Researcher: The target is a LIM zinc-binding domain-containing protein from Rhabditida, possibly just one domain of it: MPEMRLPSTSVYEEFINARNEIALDIGYVAANIPKRMECHKCSGILERDEMAVIAPKLGESTGWHPACFTCTTCEQLLVDLTYCVKDDQIYCERHYAELHKPRCAACDEVR

The starting antibody Fv, numbered sequentially along each chain, is: VH: EVQLQQSGAELVKPGASVKLSCKASGYTFTNYVIYWVKQRPGQGPEWIGEIRTETDYVKFNEKFKSKATLTVDKSSSTAYIQLSSLTSEDSAVYYCSSRDLEGEDPQAIDYWGQGTTLTVSS VL: DVVMTQTPKFLLVSAGDRVTITCKASQSIRKNLAWYQQKPGQSPKLLIYYASTRHTGVPDRFTGSGYGTDFTFTISAVQAEDLAVYFCQQRRYGPFTFGGGTKLEIK

Backbone model:
């Protein structure tokens, strides 16, 4: 089944986009972190001279190994460094939106 | 000096659940990570997951995510692991270990409980 | 997950012998490797962390070296009290995986 047409699709999209804008941010690569930290995903140690991804919405002392900068839901690498935040975790835009999406009765059709 | 006291040996039937405890003592009130390790005879240990005592934040080895639940009771300085839907594969010694997050070198601090033997048999 | 391959699995040696144990990681863990000793009936005890730093109170005969994927643990002159299982653990990437262990027995 292709995308099911929702009633008021434009209203739903506006709602999702507005919430995503509040949660949405872009991370950056710090080429050499100034202080040892723990990777926010895996708890492994990031040493002072390591490269790390920093997520400003979670604070400048919160970082990831580059390979660990993944969506909490699907574990896909956030290669463009774009992320959403909920409950101290990072998500891709799609799975952030799905946290708030009502389930429909026919949702084997959510694709 | 920090000491980790684990609960006593357990003998349980397949399909049951069990909750093992790890009580910390000798702490000044500090921020710790409590992690759990499974060790079967003749095999290397397996890291199960960890919980931060201040925030209750949990991270898992994906292998154990559906098997184990980690909790902390801050008032008693006790960490718990609950293991569900037990099978003979869950028979092992379970260790808790802690790491002081305030230390300059977190790899230098290593406190271990004495281990709890879990036997799952029909 | 980072796979840690530890060799040998078993050593039978005489007191005073030099023992060498190796761990190989499936990807670089830089220096984030620990070595543990587990005597019979006891919990693991940290001997070496950060590949080569001895933990407090660990005798000088225990040494570690390596960087990246290849790591070596050495006991320069084995004593009877060193009867134990030894294993490595990487700590760069969660889950913090262990080597399979090396059982050391003394004649």
């Amino acid at each position: 089944m292709p995308e099911m047409r929702l009633p008021s699709t434009s209203v739903y999209e506006e709602f999702i986009n507005a919430r995503n804008e509040i949660a949405l941010d872009i991370g950056y690569v710090a080429a050499n972190i100034p202080k040892r930290m723990e990777c926010h995903k895996c708890s492994g140690i990031l040493e002072r001279d390591e490269m790390a991804v920093i997520a400003p919405k979670l604070g400048e002392s919160t970082g990831w190994h580059p390979a660990c900068f993944t969506c909490t839901t699907c574990e896909q690498l956030l290669v463009d460094l774009t992320y959403c935040v909920k409950d101290d975790q990072i998500y891709c835009e799609r799975h952030y939106a799905e946290l708030h999406k009502p389930r429909c009765a026919a949702c084997d059709e959510v694709r | 000096e920090v000491q980790l006291q684990q609960s006593g040996a357990e003998l349980v039937k397949p399909g049951a659940s069990v909750k093992l405890s790890c009580k910390a003592s000798g702490y000044t009130f500090t921020n710790y990570v409590i992690y759990w390790v499974k060790q079967r005879p003749g095999q290397g240990p397996e890291w199960i997951g960890e919980i931060r005592t201040e925030t209750d934040y949990v991270k898992f080895n994906e292998k154990f995510k559906s098997k184990a639940t980690l909790t902390v009771d801050k008032s008693s300085s006790t960490a718990y692991i609950q293991l569900s839907s037990l099978t003979s594969e869950d028979s092992a010694v379970y260790y808790c270990s802690s790491r002081d997050l305030e230390g300059e070198d977190p790899q230098a601090i290593d406190y271990w409980g004495q281990g709890t033997t879990l036997t799952v048999s029909s | 997950d980072v796979v840690m391959t530890q060799t040998p699995k078993f050593l039978l040696v005489s007191a005073g012998d030099r023992v060498t144990i190796t761990c190989k990681a499936s990807q670089s863990i830089r220096k984030n490797l620990a070595w543990y000793q587990q005597k019979p009936g006891q919990s693991p005890k940290l001997l070496i962390y950060y590949a080569s730093t001895r933990h407090t109170g660990v005798p000088d005969r225990f040494t570690g070296s390596g960087y990246g994927t290849d790591f070596t643990f050495t006991i320069s002159a084995v004593q009877a009290e060193d009867l134990a299982v030894y294993f490595c653990q990487q700590r760069r990437y969660g889950p913090f995986t262990f080597g399979g262990g090396t059982k050391l027995e003394i004649k």

Modeller: All structures and binding effects here are computed, not measured.

Researcher: The first design is heavy Lys59Ser/Arg99Asn. Lys59, in CDR-H2, hydrogen-bonds to target Ser43 and the Cys39 and His40 backbone, and rests against Lys41. Arg99, in CDR-H3, forms a salt bridge with target Glu38.

Modeller: Predicted affinity falls sharply, and no reliable pose emerges. The shorter, neutral side chains probably cannot replace those polar contacts, though either change could be responsible. The starting design remains the incumbent.

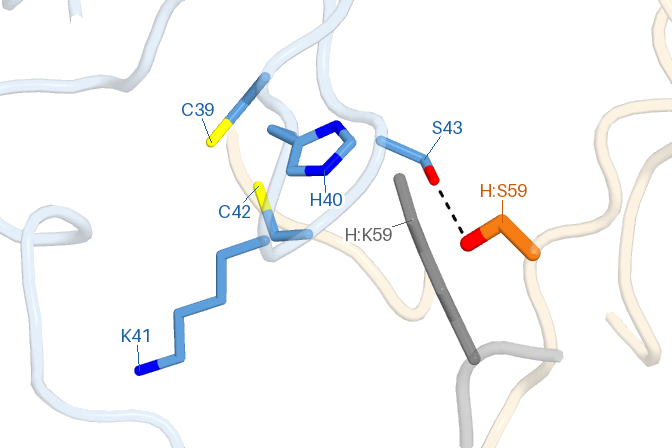
Heavy Lys59Ser beside target Cys39 to Ser43, with the old side chain gray, the new one orange and target residues blue. These views use one predicted model apiece and draw its polar contacts as dashes; the discussion ignores those that don't recur across predictions.

Researcher: What about heavy Tyr57Phe with light Tyr93Trp? Tyr57 touches and hydrogen-bonds to target Gln89, while Tyr93, in CDR-L3, lies against target His65.

Modeller: Predicted affinity holds about level, so the incumbent stays. Phe57 loses the hydrogen bond, but both rings keep their partners, suggesting that ring contact matters more than the hydroxyls.

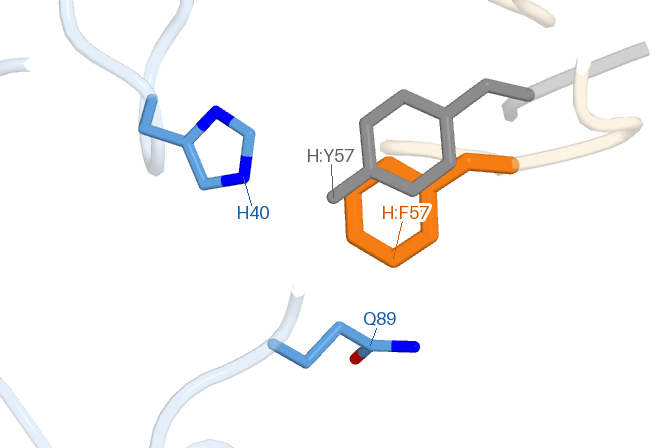
Heavy Tyr57Phe with target His40 and Gln89.

Researcher: Next is heavy Lys59Ile/Leu101Trp. Lys59 bonds to the target's Cys39–Ser43 stretch, and Leu101 only grazes target Glu38.

Modeller: The modelled interaction is essentially unchanged, and neither change is kept. Ile59 lies along target Lys41, Cys42 and Ser43, Trp101 meets Glu38, and heavy Tyr57 gains a bond to the His40 backbone. These contacts may offset the loss of the lysine's bonds and heavy Arg52's salt bridge to Glu38.

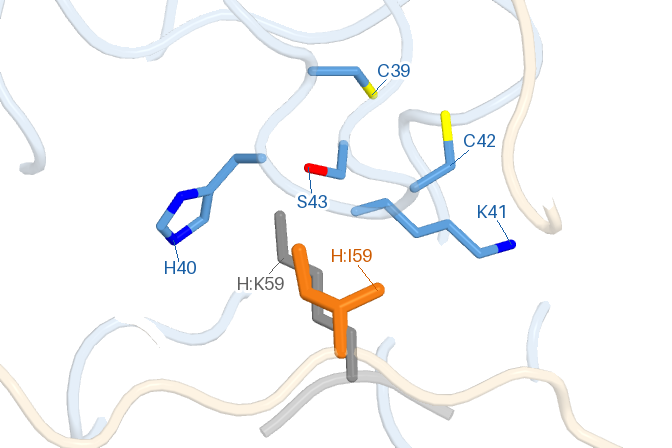
Heavy Lys59Ile with target Cys39 to Ser43.

Researcher: And light Gly94Ala/Phe96Tyr, in CDR-L3? Gly94 makes a backbone-to-backbone hydrogen bond with target Cys42, and Phe96 covers target Ser43 and Gly44.

Modeller: That is expected to hurt badly, with no dependable placement of the antibody. Both changes add atoms where the chains approach closely, so crowding is plausible.

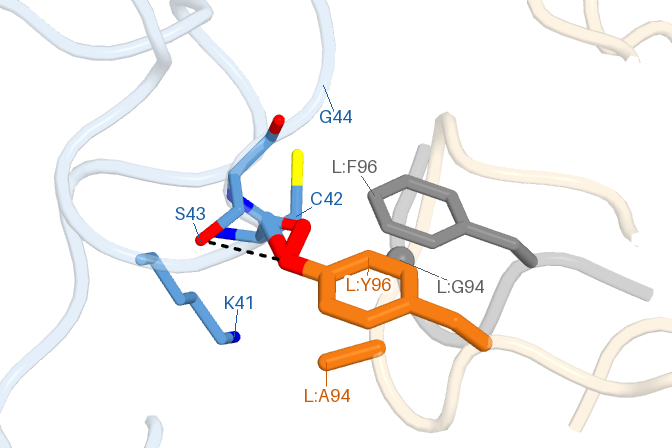
Light Gly94Ala/Phe96Tyr with target Lys41 to Gly44.

Researcher: Consider heavy Arg99Glu with light Tyr50Phe. Arg99 pairs with target Glu38, and Tyr50, in CDR-L2, brushes target Glu47.

Modeller: The modelled interaction gets much weaker, and the pose is too uncertain to read. I suspect the charge reversal, which would put an acid opposite Glu38, but it isn't isolated.

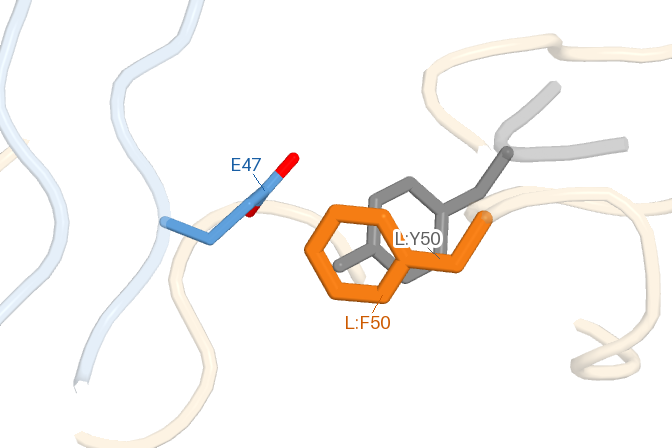
Light Tyr50Phe with target Glu47.

Researcher: How does heavy Arg52Gln with light Gly94Glu fare? Arg52, in CDR-H2, also pairs with target Glu38, and Gly94 bonds to the target's Cys42 backbone.

Modeller: Predicted affinity drops steeply, leaving no trustworthy pose. Arg52's salt bridge disappears without net cost in the Lys59Ile/Leu101Trp design, so the new bulk and charge at light 94 seem the likelier cause.

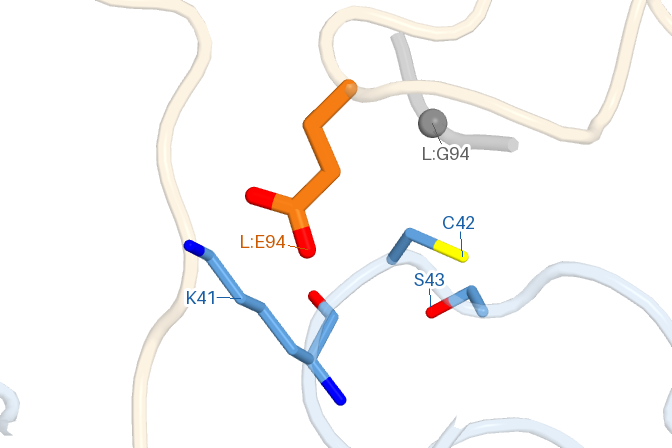
Light Gly94Glu with target Lys41, Cys42 and Ser43.

Researcher: Then light Asn32Met/Gly94Asn. Asn32, in CDR-L1, skims target Ile45 and Glu47, while Gly94 sits against target Cys42.

Modeller: This is expected to reduce affinity greatly, and the antibody finds no clear position. Position 94 may lack room for any side chain, although Met32 could contribute.

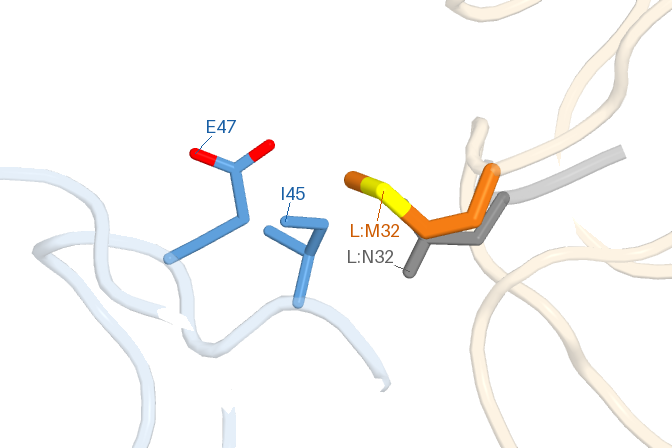
Light Asn32Met with target Ile45 and Glu47.

Researcher: What of light Arg30Val/Tyr93Val? Arg30, in CDR-L1, forms salt bridges with target Asp49 and Glu50, and Tyr93 leans on target His65.

Modeller: The modelled interaction gets weaker. Val30 has no lasting contact, and Val93 merely brushes target Cys42 and Gly44. New bonds from light Asn32 to target Glu47 and light Arg92 to the target's Ile45 backbone apparently cannot repay the lost charge and ring.

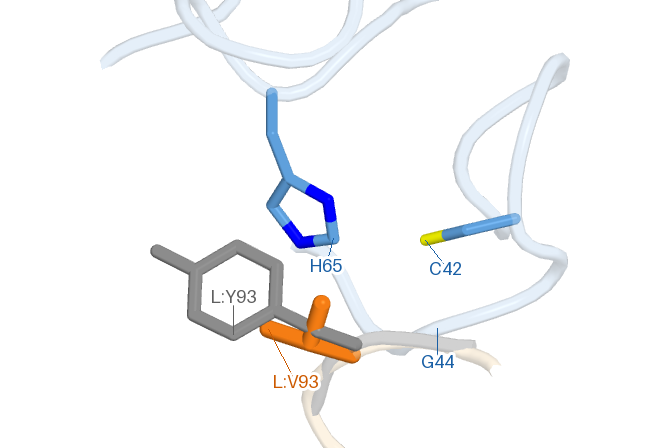
Light Tyr93Val with target Cys42, Gly44 and His65.

Researcher: Now take heavy Lys59Asn with light Tyr93Ser. The lysine bonds to the target's Cys39–Ser43 stretch, and the tyrosine meets target His65.

Modeller: Predicted affinity falls a long way, with no credible pose. Small polar residues would probably supply neither the reach of lysine, the nonpolar surface of isoleucine, nor a ring for His65.

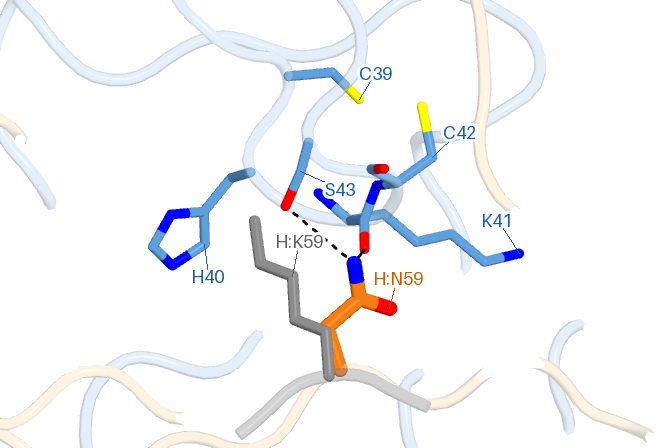
Heavy Lys59Asn with target Cys39 to Ser43.

Researcher: And light Tyr50Phe/Arg92Tyr? Tyr50 grazes target Glu47. Arg92, in CDR-L3, pairs with target Glu50 and bonds through its backbone to target His65.

Modeller: It is expected to hurt, so the starting design is still the incumbent. Phe50 meets target Arg36. Tyr92 keeps the backbone bond, touches target Ile45, Glu50 and His65, and hydrogen-bonds to Glu50. That may be a poor trade for a salt bridge, and heavy Tyr57 also loses its packing against target Gln89.

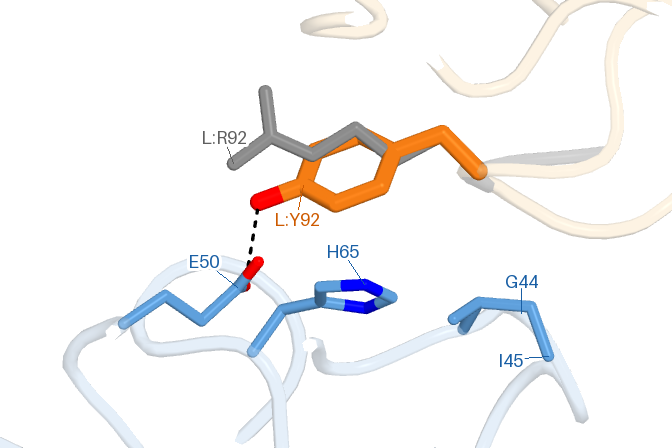
Light Arg92Tyr with target Gly44, Ile45, Glu50 and His65.

Researcher: Next comes light Lys31Arg/Tyr93Phe. Lys31, in CDR-L1, has no lasting target contact, and Tyr93 lies against target His65.

Modeller: Predicted affinity rises, and this becomes the incumbent. Arg31 forms a salt bridge with target Glu47, as does light Arg30, while Phe93 stays against His65. Heavy Gln107 also meets target Ile45. Fuller pairing with the acidic loop probably helps, though the two changes share the credit.

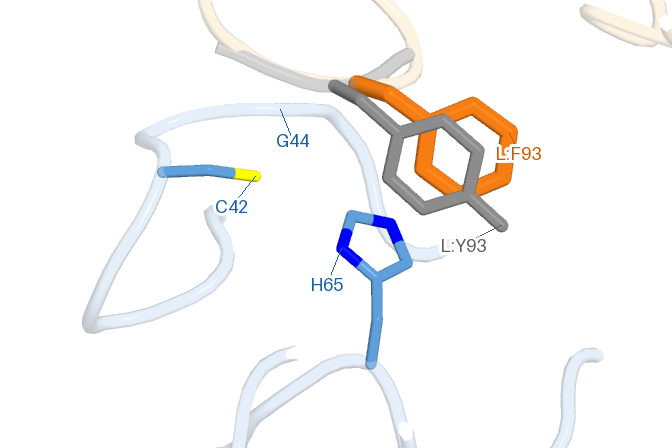
Light Tyr93Phe with target Cys42, Gly44 and His65.

Researcher: On that background, what about heavy Gln107Asn/Ile109Val, in CDR-H3? Gln107 touches target Ile45, and Ile109 makes no regular target contact.

Modeller: The pair is expected to enhance affinity and is carried forward. Asn107 still touches Ile45, Val109 stays clear of the target, and heavy Arg52 loses its salt bridge to target Glu38. The contacts don't explain the gain.

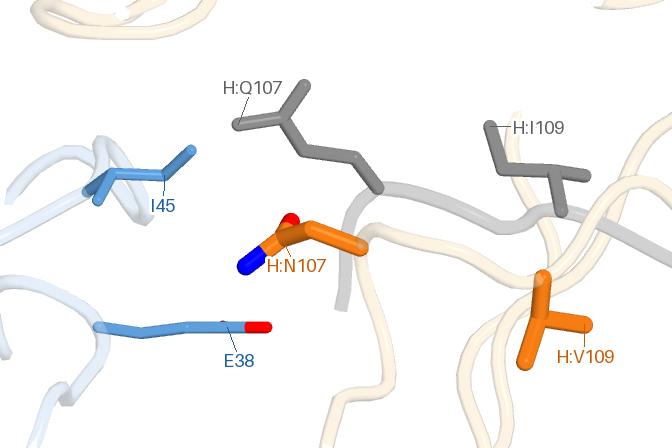
Heavy Gln107Asn/Ile109Val with target Glu38 and Ile45.

Researcher: Consider heavy Glu50Gln with light Tyr50Asp. Heavy Glu50, in CDR-H2, hydrogen-bonds to target Ser43. Light Tyr50 now hydrogen-bonds to target Arg36 and rests against both it and Ile45.

Modeller: Predicted affinity falls, so the incumbent stands. Gln50 keeps the Ser43 bond, and heavy Arg52 regains target Glu38. Asp50 pairs with Arg36 but sits near target Glu47, which loses its bonds to light Arg30 and Asn32. Repulsion and the missing ring may outweigh the gains.

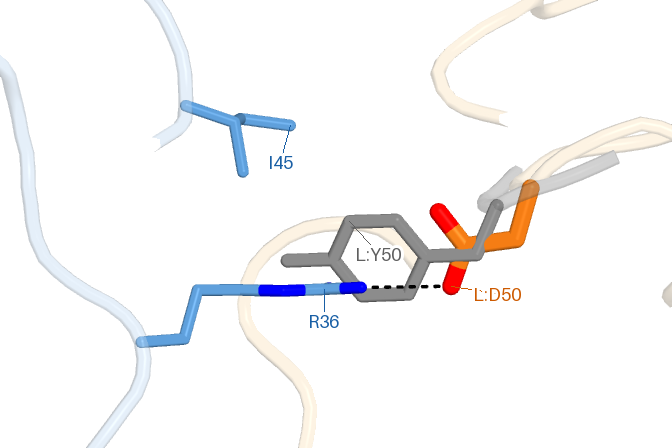
Light Tyr50Asp with target Arg36 and Ile45.

Researcher: What happens with light Tyr50Phe/Phe96His? Tyr50 contacts target Arg36 and Ile45, and Phe96 covers target Ser43 and Gly44.

Modeller: The modelled interaction gets far weaker. Phe50 touches Arg36 and target Glu47 but loses its hydrogen bond. His96 touches Ser43 and bonds to its backbone, yet leaves Gly44. Despite new bonds from heavy Tyr35 and Tyr57, the lost hydroxyl or the more polar ring at 96 seems costly.

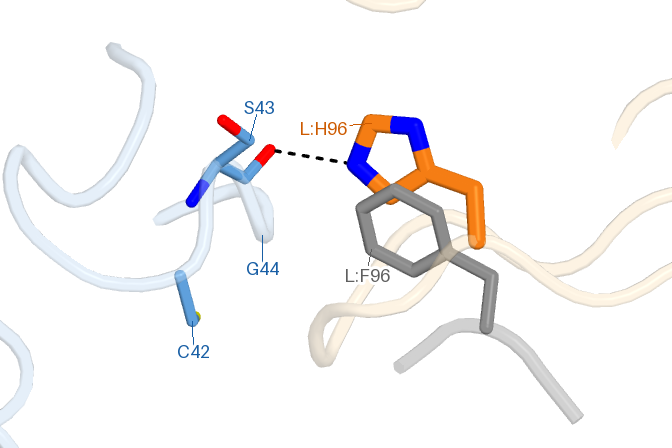
Light Phe96His with target Cys42, Ser43 and Gly44.

Researcher: And heavy Tyr57Thr with light Gly94Ala? Tyr57 rests against target Gln89, and Gly94 now just skims target Cys42 and Gly44.

Modeller: That is expected to reduce affinity severely. Thr57 scarcely reaches Gln89, Ala94 presses against Cys42, and light Arg30 loses target Asp49. Even a methyl group at 94 may displace the loop, though losing the ring at 57 could also matter.

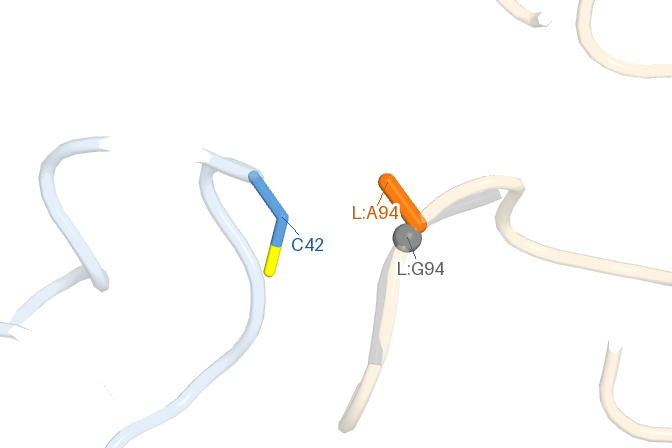
Light Gly94Ala with target Cys42.

Researcher: Then heavy Asp100Pro with light Asn32Gly. Asp100, in CDR-H3, has no stable target contact. Asn32 now touches target Ile45 and hydrogen-bonds to target Glu47.

Modeller: The modelled interaction gets stronger, making this the incumbent. Pro100 stays off the target and Gly32 hardly contacts it, but light Arg31 gains a backbone hydrogen bond to Glu47. Glycine may let CDR-L1 settle closer, and proline may stiffen CDR-H3; their effects can't be separated.

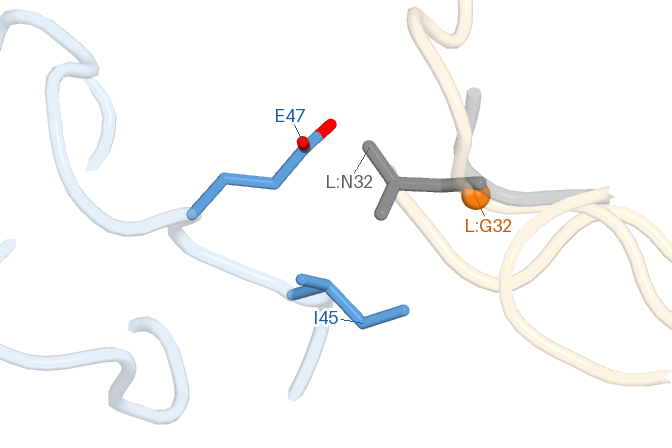
Light Asn32Gly with target Ile45 and Glu47.

Researcher: How about light Arg31Asp/Phe93Tyr? Arg31 holds target Glu47 through both side chain and backbone, and Phe93 lies against target His65.

Modeller: Predicted affinity falls sharply. Tyr93 keeps the His65 contact. Asp31 pairs with target Arg36 but brings its negative charge close to Glu47, and light Arg30 loses its salt bridge to target Glu50. As with light Asp50, an acid here probably disrupts the pairing with the acidic loop.

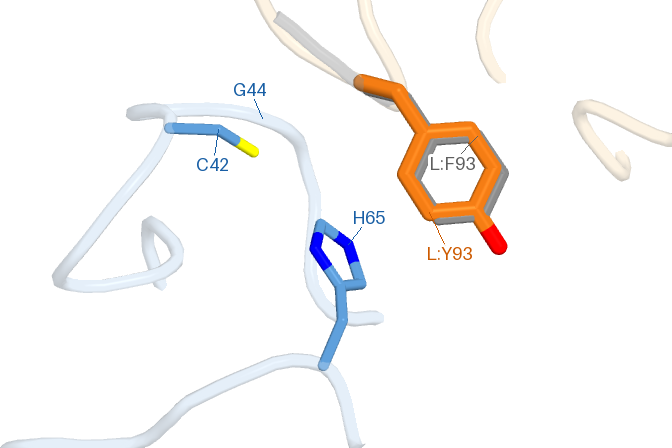
Light Phe93Tyr with target Cys42, Gly44 and His65.

Researcher: And heavy Glu50Pro with light Arg92Ser? Heavy Glu50 bonds to target Ser43, and Arg92 to target Glu50 and His65.

Modeller: This is expected to hurt greatly, and the incumbent stays. Pro50 only grazes Ser43, and Ser92 trades its contacts for a backbone bond to target Ile45. Heavy Arg52 gains bonds to target His40, but heavy Lys59 loses its bonds to His40 and Ser43, and heavy Tyr57 its bond to Gln89. Proline may distort CDR-H2, compounding the lost salt bridge.

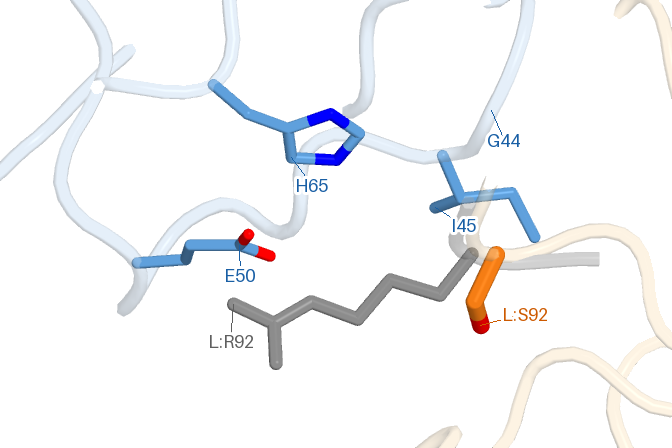
Light Arg92Ser with target Gly44, Ile45, Glu50 and His65.

Researcher: Which design is best overall?

Modeller: The one carrying heavy Asp100Pro/Gln107Asn/Ile109Val and light Lys31Arg/Asn32Gly/Tyr93Phe. Its predicted affinity is far above the starting design's, and its interface is modelled with confidence.

Its sequence is: VH: EVQLQQSGAELVKPGASVKLSCKASGYTFTNYVIYWVKQRPGQGPEWIGEIRTETDYVKFNEKFKSKATLTVDKSSSTAYIQLSSLTSEDSAVYYCSSRPLEGEDPNAVDYWGQGTTLTVSS VL: DVVMTQTPKFLLVSAGDRVTITCKASQSIRRGLAWYQQKPGQSPKLLIYYASTRHTGVPDRFTGSGYGTDFTFTISAVQAEDLAVYFCQQRRFGPFTFGGGTKLEIK

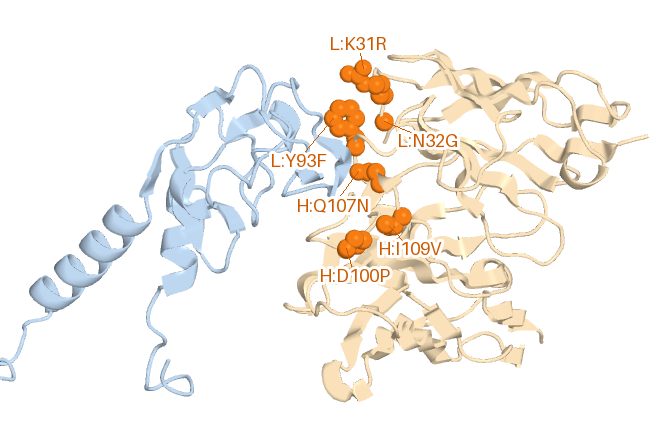
The whole final complex, with the target pale blue, the binder pale orange and side chains that differ from the start as orange spheres.

Researcher: So what does this target want from a binder?

Modeller: The predictions favor positive charge facing its acids: light Arg30, Arg31 and Arg92 for target Glu47 and Glu50, and heavy Arg99 for target Glu38. Heavy Arg52's salt bridge appears dispensable. Target Arg36 is served by heavy Asp105 and light Tyr50.

They also favor aromatic rings at light 93 against target His65 and heavy 57 against target Gln89, and phenylalanine at light 96 over target Ser43 and Gly44. Heavy Glu50 and Lys59 hydrogen-bond to Ser43, while heavy Asn107 and light Arg91 contact target Ile45, the latter also through a backbone bond.

They disfavor acids at light 31 or 50, near target Glu47, small polar residues at heavy 59, and every replacement tried for light Gly94. Since all changes come in pairs, each single-position preference remains an inference.